Tuning an antibody Fv against a DUF2949 domain-containing protein

Target, from Acaryochloridales: MNYSAQTKLIRYLREELLIPSDAIALAIRQQHNLSSQLPIILWQFGFITIQQLDQVFEWLEQTRVFEWGGSFSGHLNQQCIKH

Starting Fv: VH: QVQLVQSGAEVKKPGSSVKVSCKASGGTDKYYSIGWVRQAPGQGLEWVGSVAPVYGKTNYARKFQGRVTITADKSSNIAYMELTSLRFEDTAVYYCARAFVFWDNSGDVIFDEFLQVWGQGTTVTVSS VL: QSALTQPPSASGSPGQSVTISCTGTYNDIGKHDAVSWYQQHAGKVPKLMIFEVSDRPSGVPDRFSGSKSGNTASLTVSGLQAEDEADYYCSSLASDTQTIVFGGGTKLTVL

The site is mostly helical, covering the target's S4 to R14 and S21 to Q31, with N2 and Y3 in an adjoining loop. Heavy-chain CDR-H3 lies across it, with CDR-H1 near the target's S21 and the light chain near Y3, S4, K8 and R11. Numbering is sequential along each chain, not Kabat or IMGT. Every structure and binding outcome here is computed, and nothing has been measured.

1. Engineered into the starting design, heavy-chain F102->Q/D104->Y/F114->Q loosens predicted binding. All are in CDR-H3, where F102 rests against the target's T7, I10 and R11, F114 lies on R11, and D104 grazes Q6 and I28. The variant has no reliable pose, so its contacts are unknown, but polar glutamines are plausibly poor substitutes for those rings.

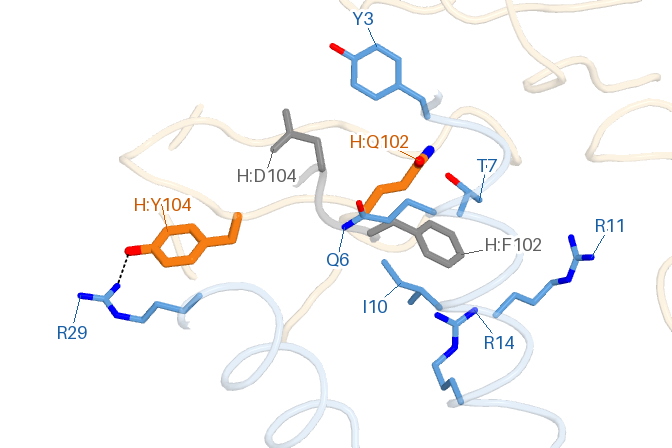
Heavy-chain F102->Q/D104->Y near the target's Q6, T7, I10 and R11, with old side chains gray, new ones orange and target residues blue. Throughout, dashed lines are the polar contacts of just the one model drawn; the text follows the consensus of the predictions, so the two can differ.

2. With heavy-chain N105->I and light-chain K31->R/A94->I, modelled binding appears unaffected. Position 105 trades a hydrogen bond to the target's Q6 for nonpolar contact with M1, which suggests that bond is replaceable. Neither light-chain position touches the target steadily, before or after. The starting design remains the current lead.

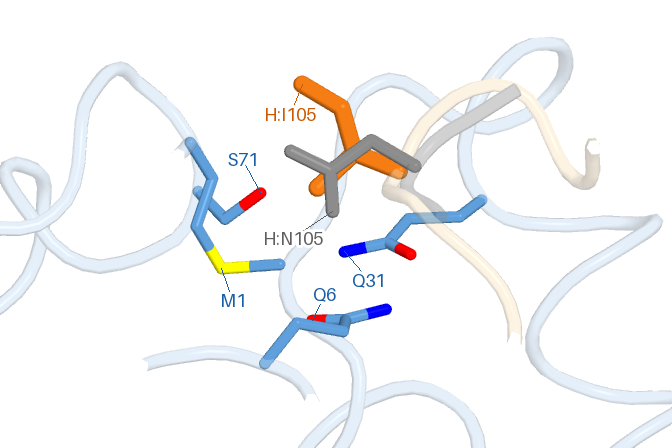
Heavy-chain N105->I beside the target's M1, Q6 and Q31.

3. Given heavy-chain N105->Q/F114->Y and light-chain F51->T, predicted binding stays level. Q105 only brushes the target's M1, Q6, Q31 and W68. Y114 keeps a ring on R11, while framework position 51 loses its R11 contact. Heavy-chain D29 and Y31 pick up polar bonds to the target's R14, perhaps compensating. Nothing is kept.

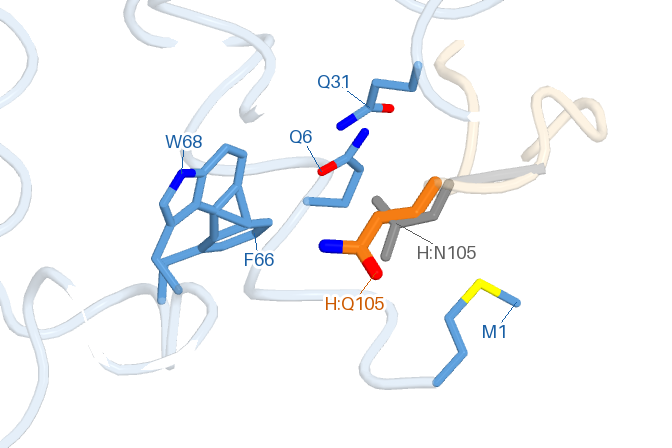
Heavy-chain N105->Q among the target's M1, Q6, Q31 and W68.

4. Grafting heavy-chain Y31->N/W103->V/S106->M onto the current lead greatly loosens its predicted grip. W103 covers the target's hydrophobic I10, I24, A25 and I28, Y31 lies over S21, D22 and A25, and S106 has no steady partner. No dependable pose emerges, probably because the small replacements cannot cover what the aromatics do.

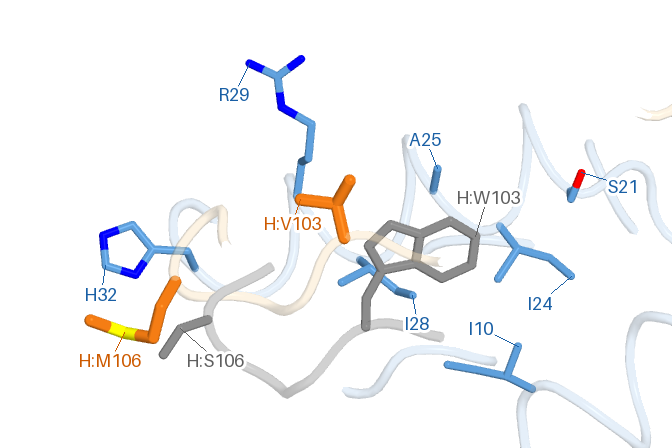
Heavy-chain W103->V/S106->M with the target's I10, I24, A25 and I28.

5. Carrying heavy-chain D29->G/S106->R and light-chain D55->E, the Fv is predicted to bind far more weakly, with no settled pose. Only D29, in CDR-H1, has a steady contact to lose, a hydrogen bond to the target's S21. Glycine removes that side chain and adds flexibility, though the other changes could matter as much.

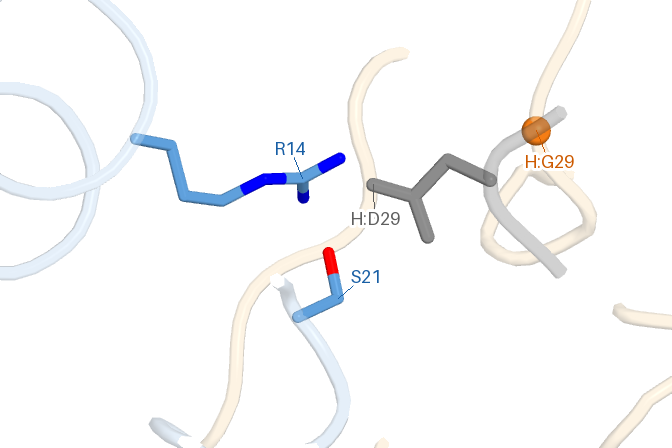
Heavy-chain D29->G near the target's R14 and S21.

6. The heavy-chain Y31->H/F102->E/D104->V variant shows sharply reduced binding in the model and cannot be placed reliably. Glutamate might seem a match for the target's R11, but position 102 also faces I10, where burying a charge would be costly. Histidine may also miss Y31's hydrogen bond to the target's D22.

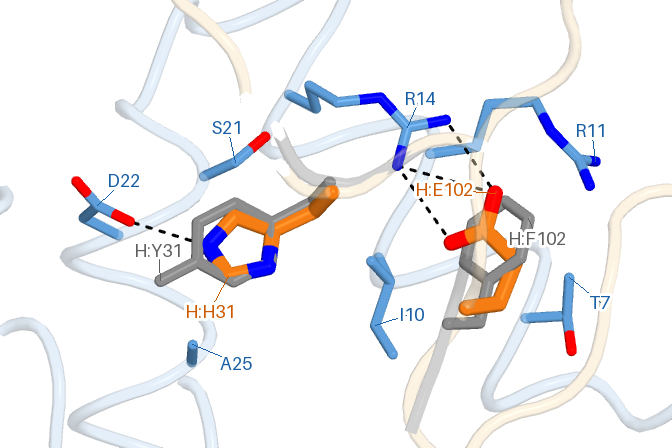
Heavy-chain F102->E/Y31->H by the target's T7, I10, R11, S21 and D22.

7. Built into the current lead, heavy-chain Y31->D/N105->D and light-chain D33->N greatly weaken predicted binding, leaving the pose uncertain. At heavy-chain 31, an acid replaces a ring that bonds to the target's D22, so repulsion is plausible. Light-chain D33, in CDR-L1, loses its negative charge beside the target's S4 and K8.

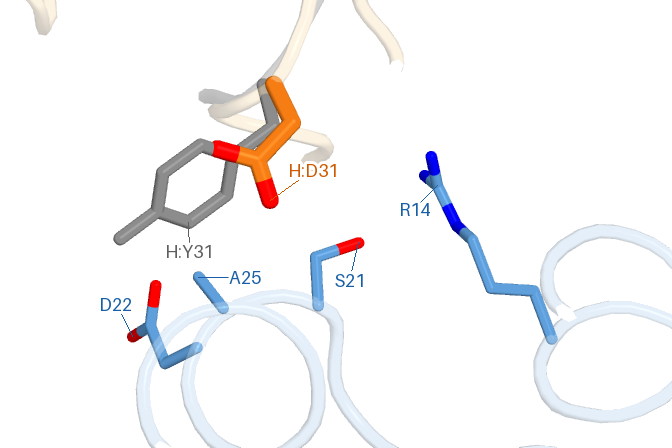
Heavy-chain Y31->D near the target's S21, D22 and A25.

8. In the presence of heavy-chain D29->P/D104->N/N105->Y, computed binding appears much diminished, and no clear pose forms. Proline cannot make D29's side-chain bond to the target's S21, and tyrosine adds bulk near Q6. Either could contribute, as could the charge lost at 104.

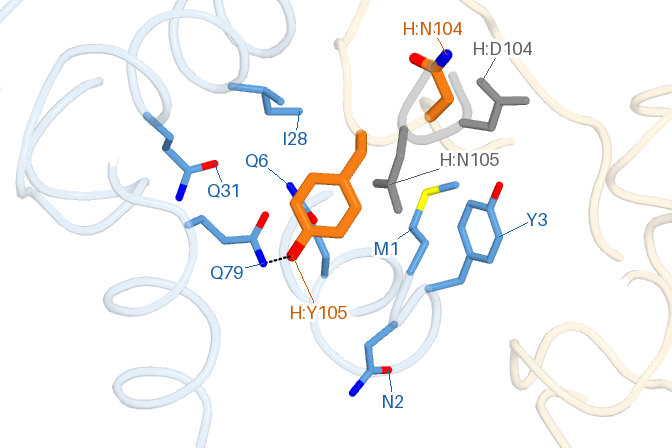
Heavy-chain N105->Y/D104->N near the target's M1, Q6, I28 and Q31.

9. Given heavy-chain F100->P/N105->I/E113->D, predicted binding rises, and this becomes the current lead. The shorter acid at 113 goes from grazing the target's Y3 to lying against it and hydrogen bonding with it. P100 gives up most of the contact with R14 but may stiffen CDR-H3, while I105 skims M1, Q6 and Q31. Light-chain D55 gains salt bridges to the target's K8 and R11, as heavy-chain D112 loses its bridge to R11 and light-chain D33 loses some contact with S4 and K8. N105->I was part of a neutral set in round 2, but no change can be credited alone.

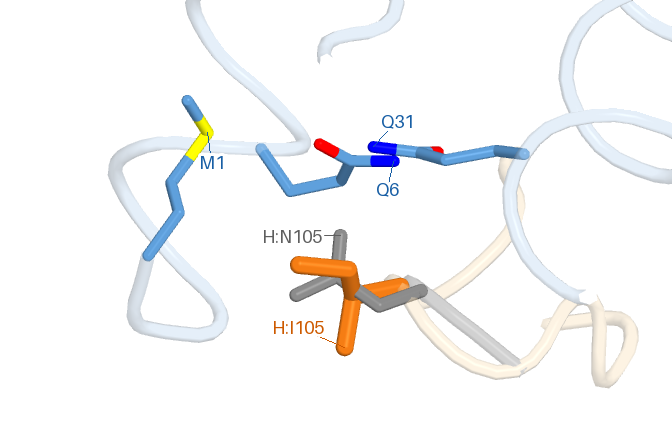
Heavy-chain N105->I next to the target's M1, Q6 and Q31.

10. Adding heavy-chain D104->G and light-chain F51->L/L93->V to the current lead badly loosens its modelled grip, with no trustworthy pose. D104 only grazes the target's Q6 and I28, and L93 only grazes Y3. F51's contact with R11 was expendable in round 3. These contacts explain little, though glycine might unsettle CDR-H3.

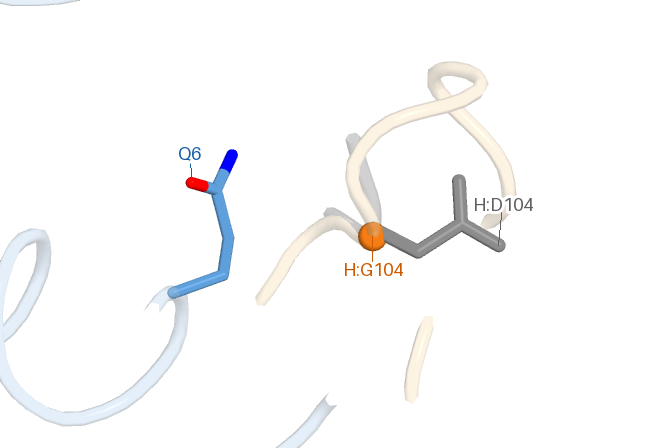
Heavy-chain D104->G beside the target's Q6.

11. Carrying heavy-chain I105->R and light-chain D33->P/E52->R, the Fv forms a far weaker predicted interaction and finds no firm pose. In the current lead, light-chain D33 touches the target's S4 and E52 touches T7. Removing both acids and adding arginines probably suits a helix bearing K8 and R11 poorly.

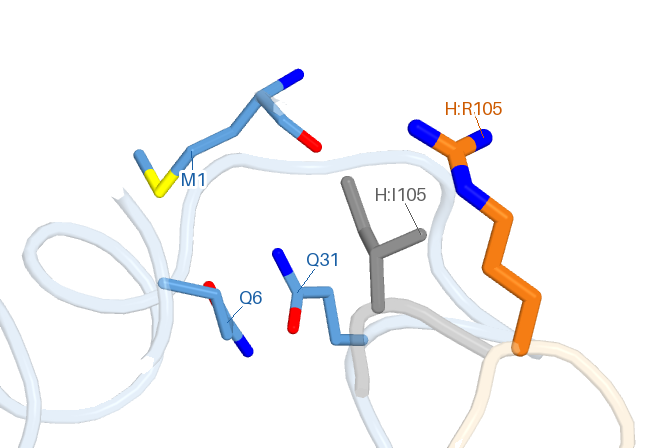
Heavy-chain I105->R, overlaid on the earlier design's pose, near the target's M1, Q6 and Q31.

12. The heavy-chain D29->T/V101->Q/W103->R variant has much lower predicted binding and no convincing pose. Arginine puts a charge where tryptophan meets the target's I10, I24, A25 and I28, with the positive R14 alongside, making it the likeliest cause. D29's bond to S21 and V101's backbone bond to R14 may also suffer.

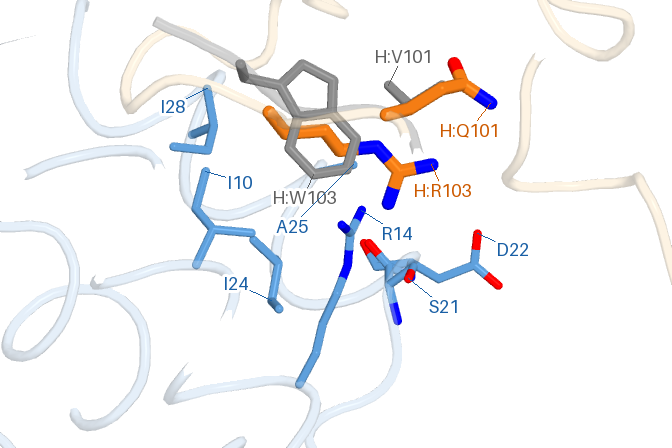
Heavy-chain W103->R/V101->Q, overlaid on the earlier design's pose, with the target's I10, R14, I24 and I28.

13. Engineered into the current lead, heavy-chain V101->A/F102->L/D113->Y strongly loosens modelled binding, and the pose is unresolved. Leucine is hydrophobic but lacks the flat face F102 presents to the target's T7, I10 and R11. Tyrosine also replaces the acid that bonds to the target's Y3, so the cause is ambiguous.

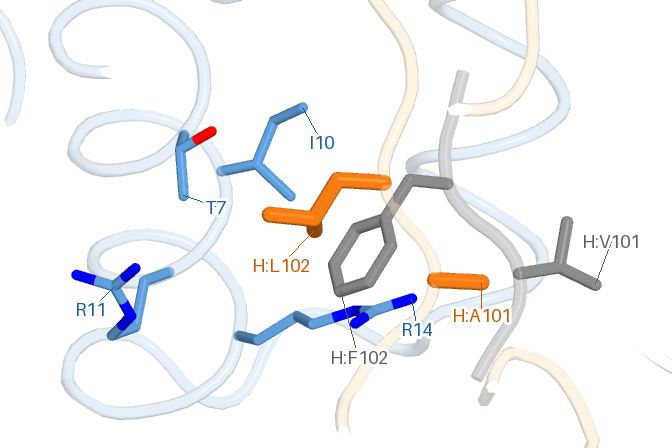
Heavy-chain F102->L/V101->A by the target's T7, I10, R11 and R14.

14. With heavy-chain D104->N/I110->F and light-chain D33->V, predicted binding appears greatly diminished, without a credible pose. Phenylalanine may crowd the target's Y3, which I110 already touches, and valine puts a nonpolar group by the polar S4. Every set altering heavy-chain D104 has done worse so far, hinting at a role in loop shape.

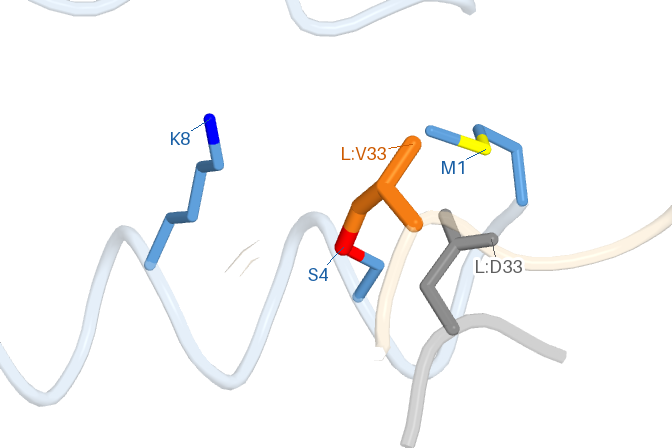
Light-chain D33->V near the target's M1, S4 and K8.

15. Given heavy-chain W103->S/G107->M/I110->M, computed binding drops steeply and the pose shifts. Of tryptophan's broad footprint, serine keeps only a faint touch on the target's I28. M107 has no steady contact, while M110 lies against Y3 and Q6. Heavy-chain V101 loses its bond to R14 and F102 comes off R11, despite light-chain gains at S4 and K8. This fits W103 anchoring the loop.

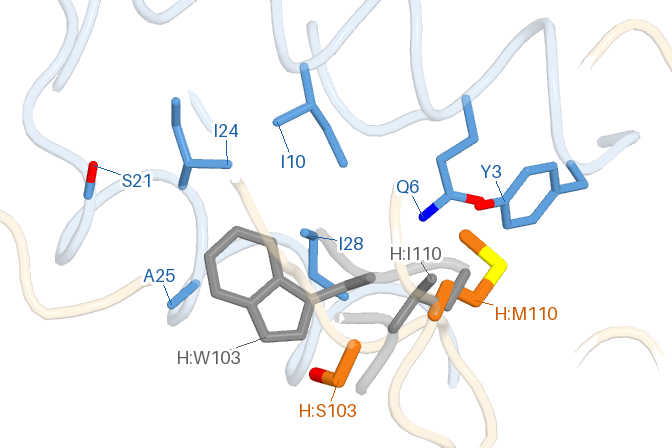
Heavy-chain W103->S/I110->M with the target's Y3, Q6, I10, I24 and I28.

16. Grafting heavy-chain V101->L and light-chain K31->R/S95->P onto the current lead improves its predicted grip, and all are kept. L101 retains the backbone bond to the target's R14. Both light-chain positions, previously out of steady contact, now meet the target's Y3: R31 backbone to backbone, and P95 in CDR-L3 through close packing. The pose shifts, bringing heavy-chain D104 into a backbone bond with Q6 and restoring light-chain D33's hold on S4 and K8, while light-chain A34 leaves Y3 and D55 leaves K8. K31->R made no steady contact in round 2, so its bond probably depends on this new setting.

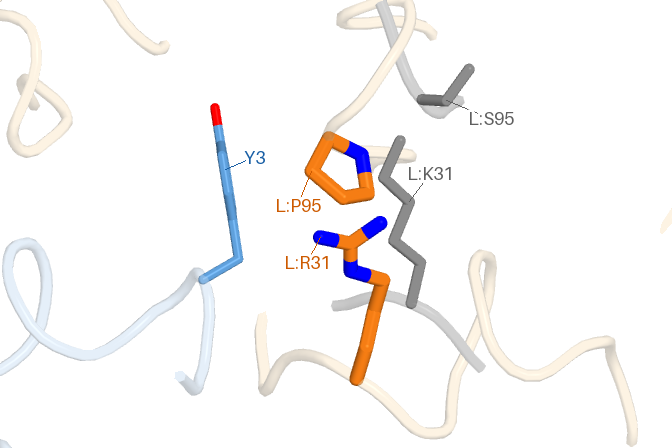
Light-chain K31->R/S95->P around the target's Y3.

17. Carrying heavy-chain L101->Y and light-chain H32->N/Q98->W, the Fv is expected to bind far more weakly than the current lead, with no reliable pose. L101 bonds to the target's R14 through backbone, H32 merely brushes N2, Y3 and S4, and Q98 has no steady contact. Added bulk may distort the loops, but the contacts do not settle it.

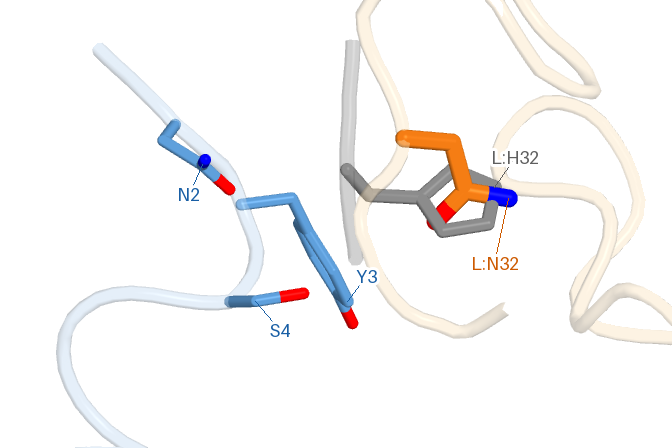
Light-chain H32->N, overlaid on the earlier design's pose, near the target's N2, Y3 and S4.

The best design overall comes from round 16, combining heavy-chain F100->P/V101->L/N105->I/E113->D with light-chain K31->R/S95->P. It is predicted to bind far better than the start, though its modelled interface is only moderately certain.

Final Fv: VH: QVQLVQSGAEVKKPGSSVKVSCKASGGTDKYYSIGWVRQAPGQGLEWVGSVAPVYGKTNYARKFQGRVTITADKSSNIAYMELTSLRFEDTAVYYCARAPLFWDISGDVIFDDFLQVWGQGTTVTVSS VL: QSALTQPPSASGSPGQSVTISCTGTYNDIGRHDAVSWYQQHAGKVPKLMIFEVSDRPSGVPDRFSGSKSGNTASLTVSGLQAEDEADYYCSSLAPDTQTIVFGGGTKLTVL

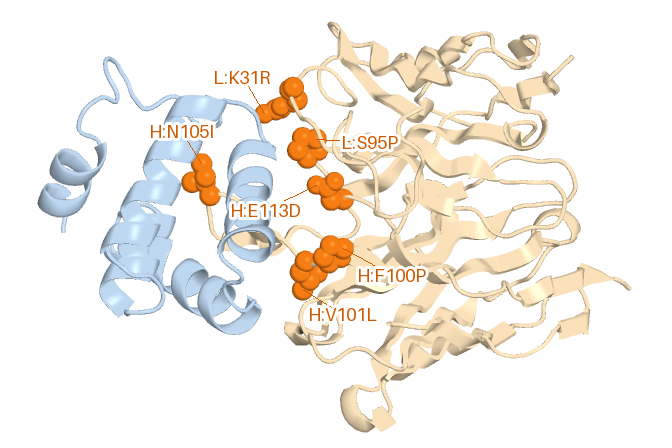
The whole final complex, with the target pale blue, the binder pale orange and side chains that differ from the start as orange spheres.

So what does this target want? Since changes always come in groups, single-position preferences are inferences. The predictions favor an aromatic core on the heavy chain: W103 over the target's I10, I24, A25 and I28, F102 against T7, I10 and R11, and Y31 on S21, D22 and A25. Beside these, they favor D29 for the bond to S21, valine or leucine at 101 with its backbone bond to R14, and an unchanged D104 near Q6. Heavy-chain 105 is more forgiving, accepting asparagine, glutamine or isoleucine.

On the light chain, they favor acids facing the target's basic helix, with D33 and E52 pairing with K8 and D55 with R11, plus P95 and the backbone of R31 against Y3. They disfavor shrinking or charging the heavy-chain aromatic core, placing an acid opposite the target's D22, and removing or reversing the negative charge near K8 and R11.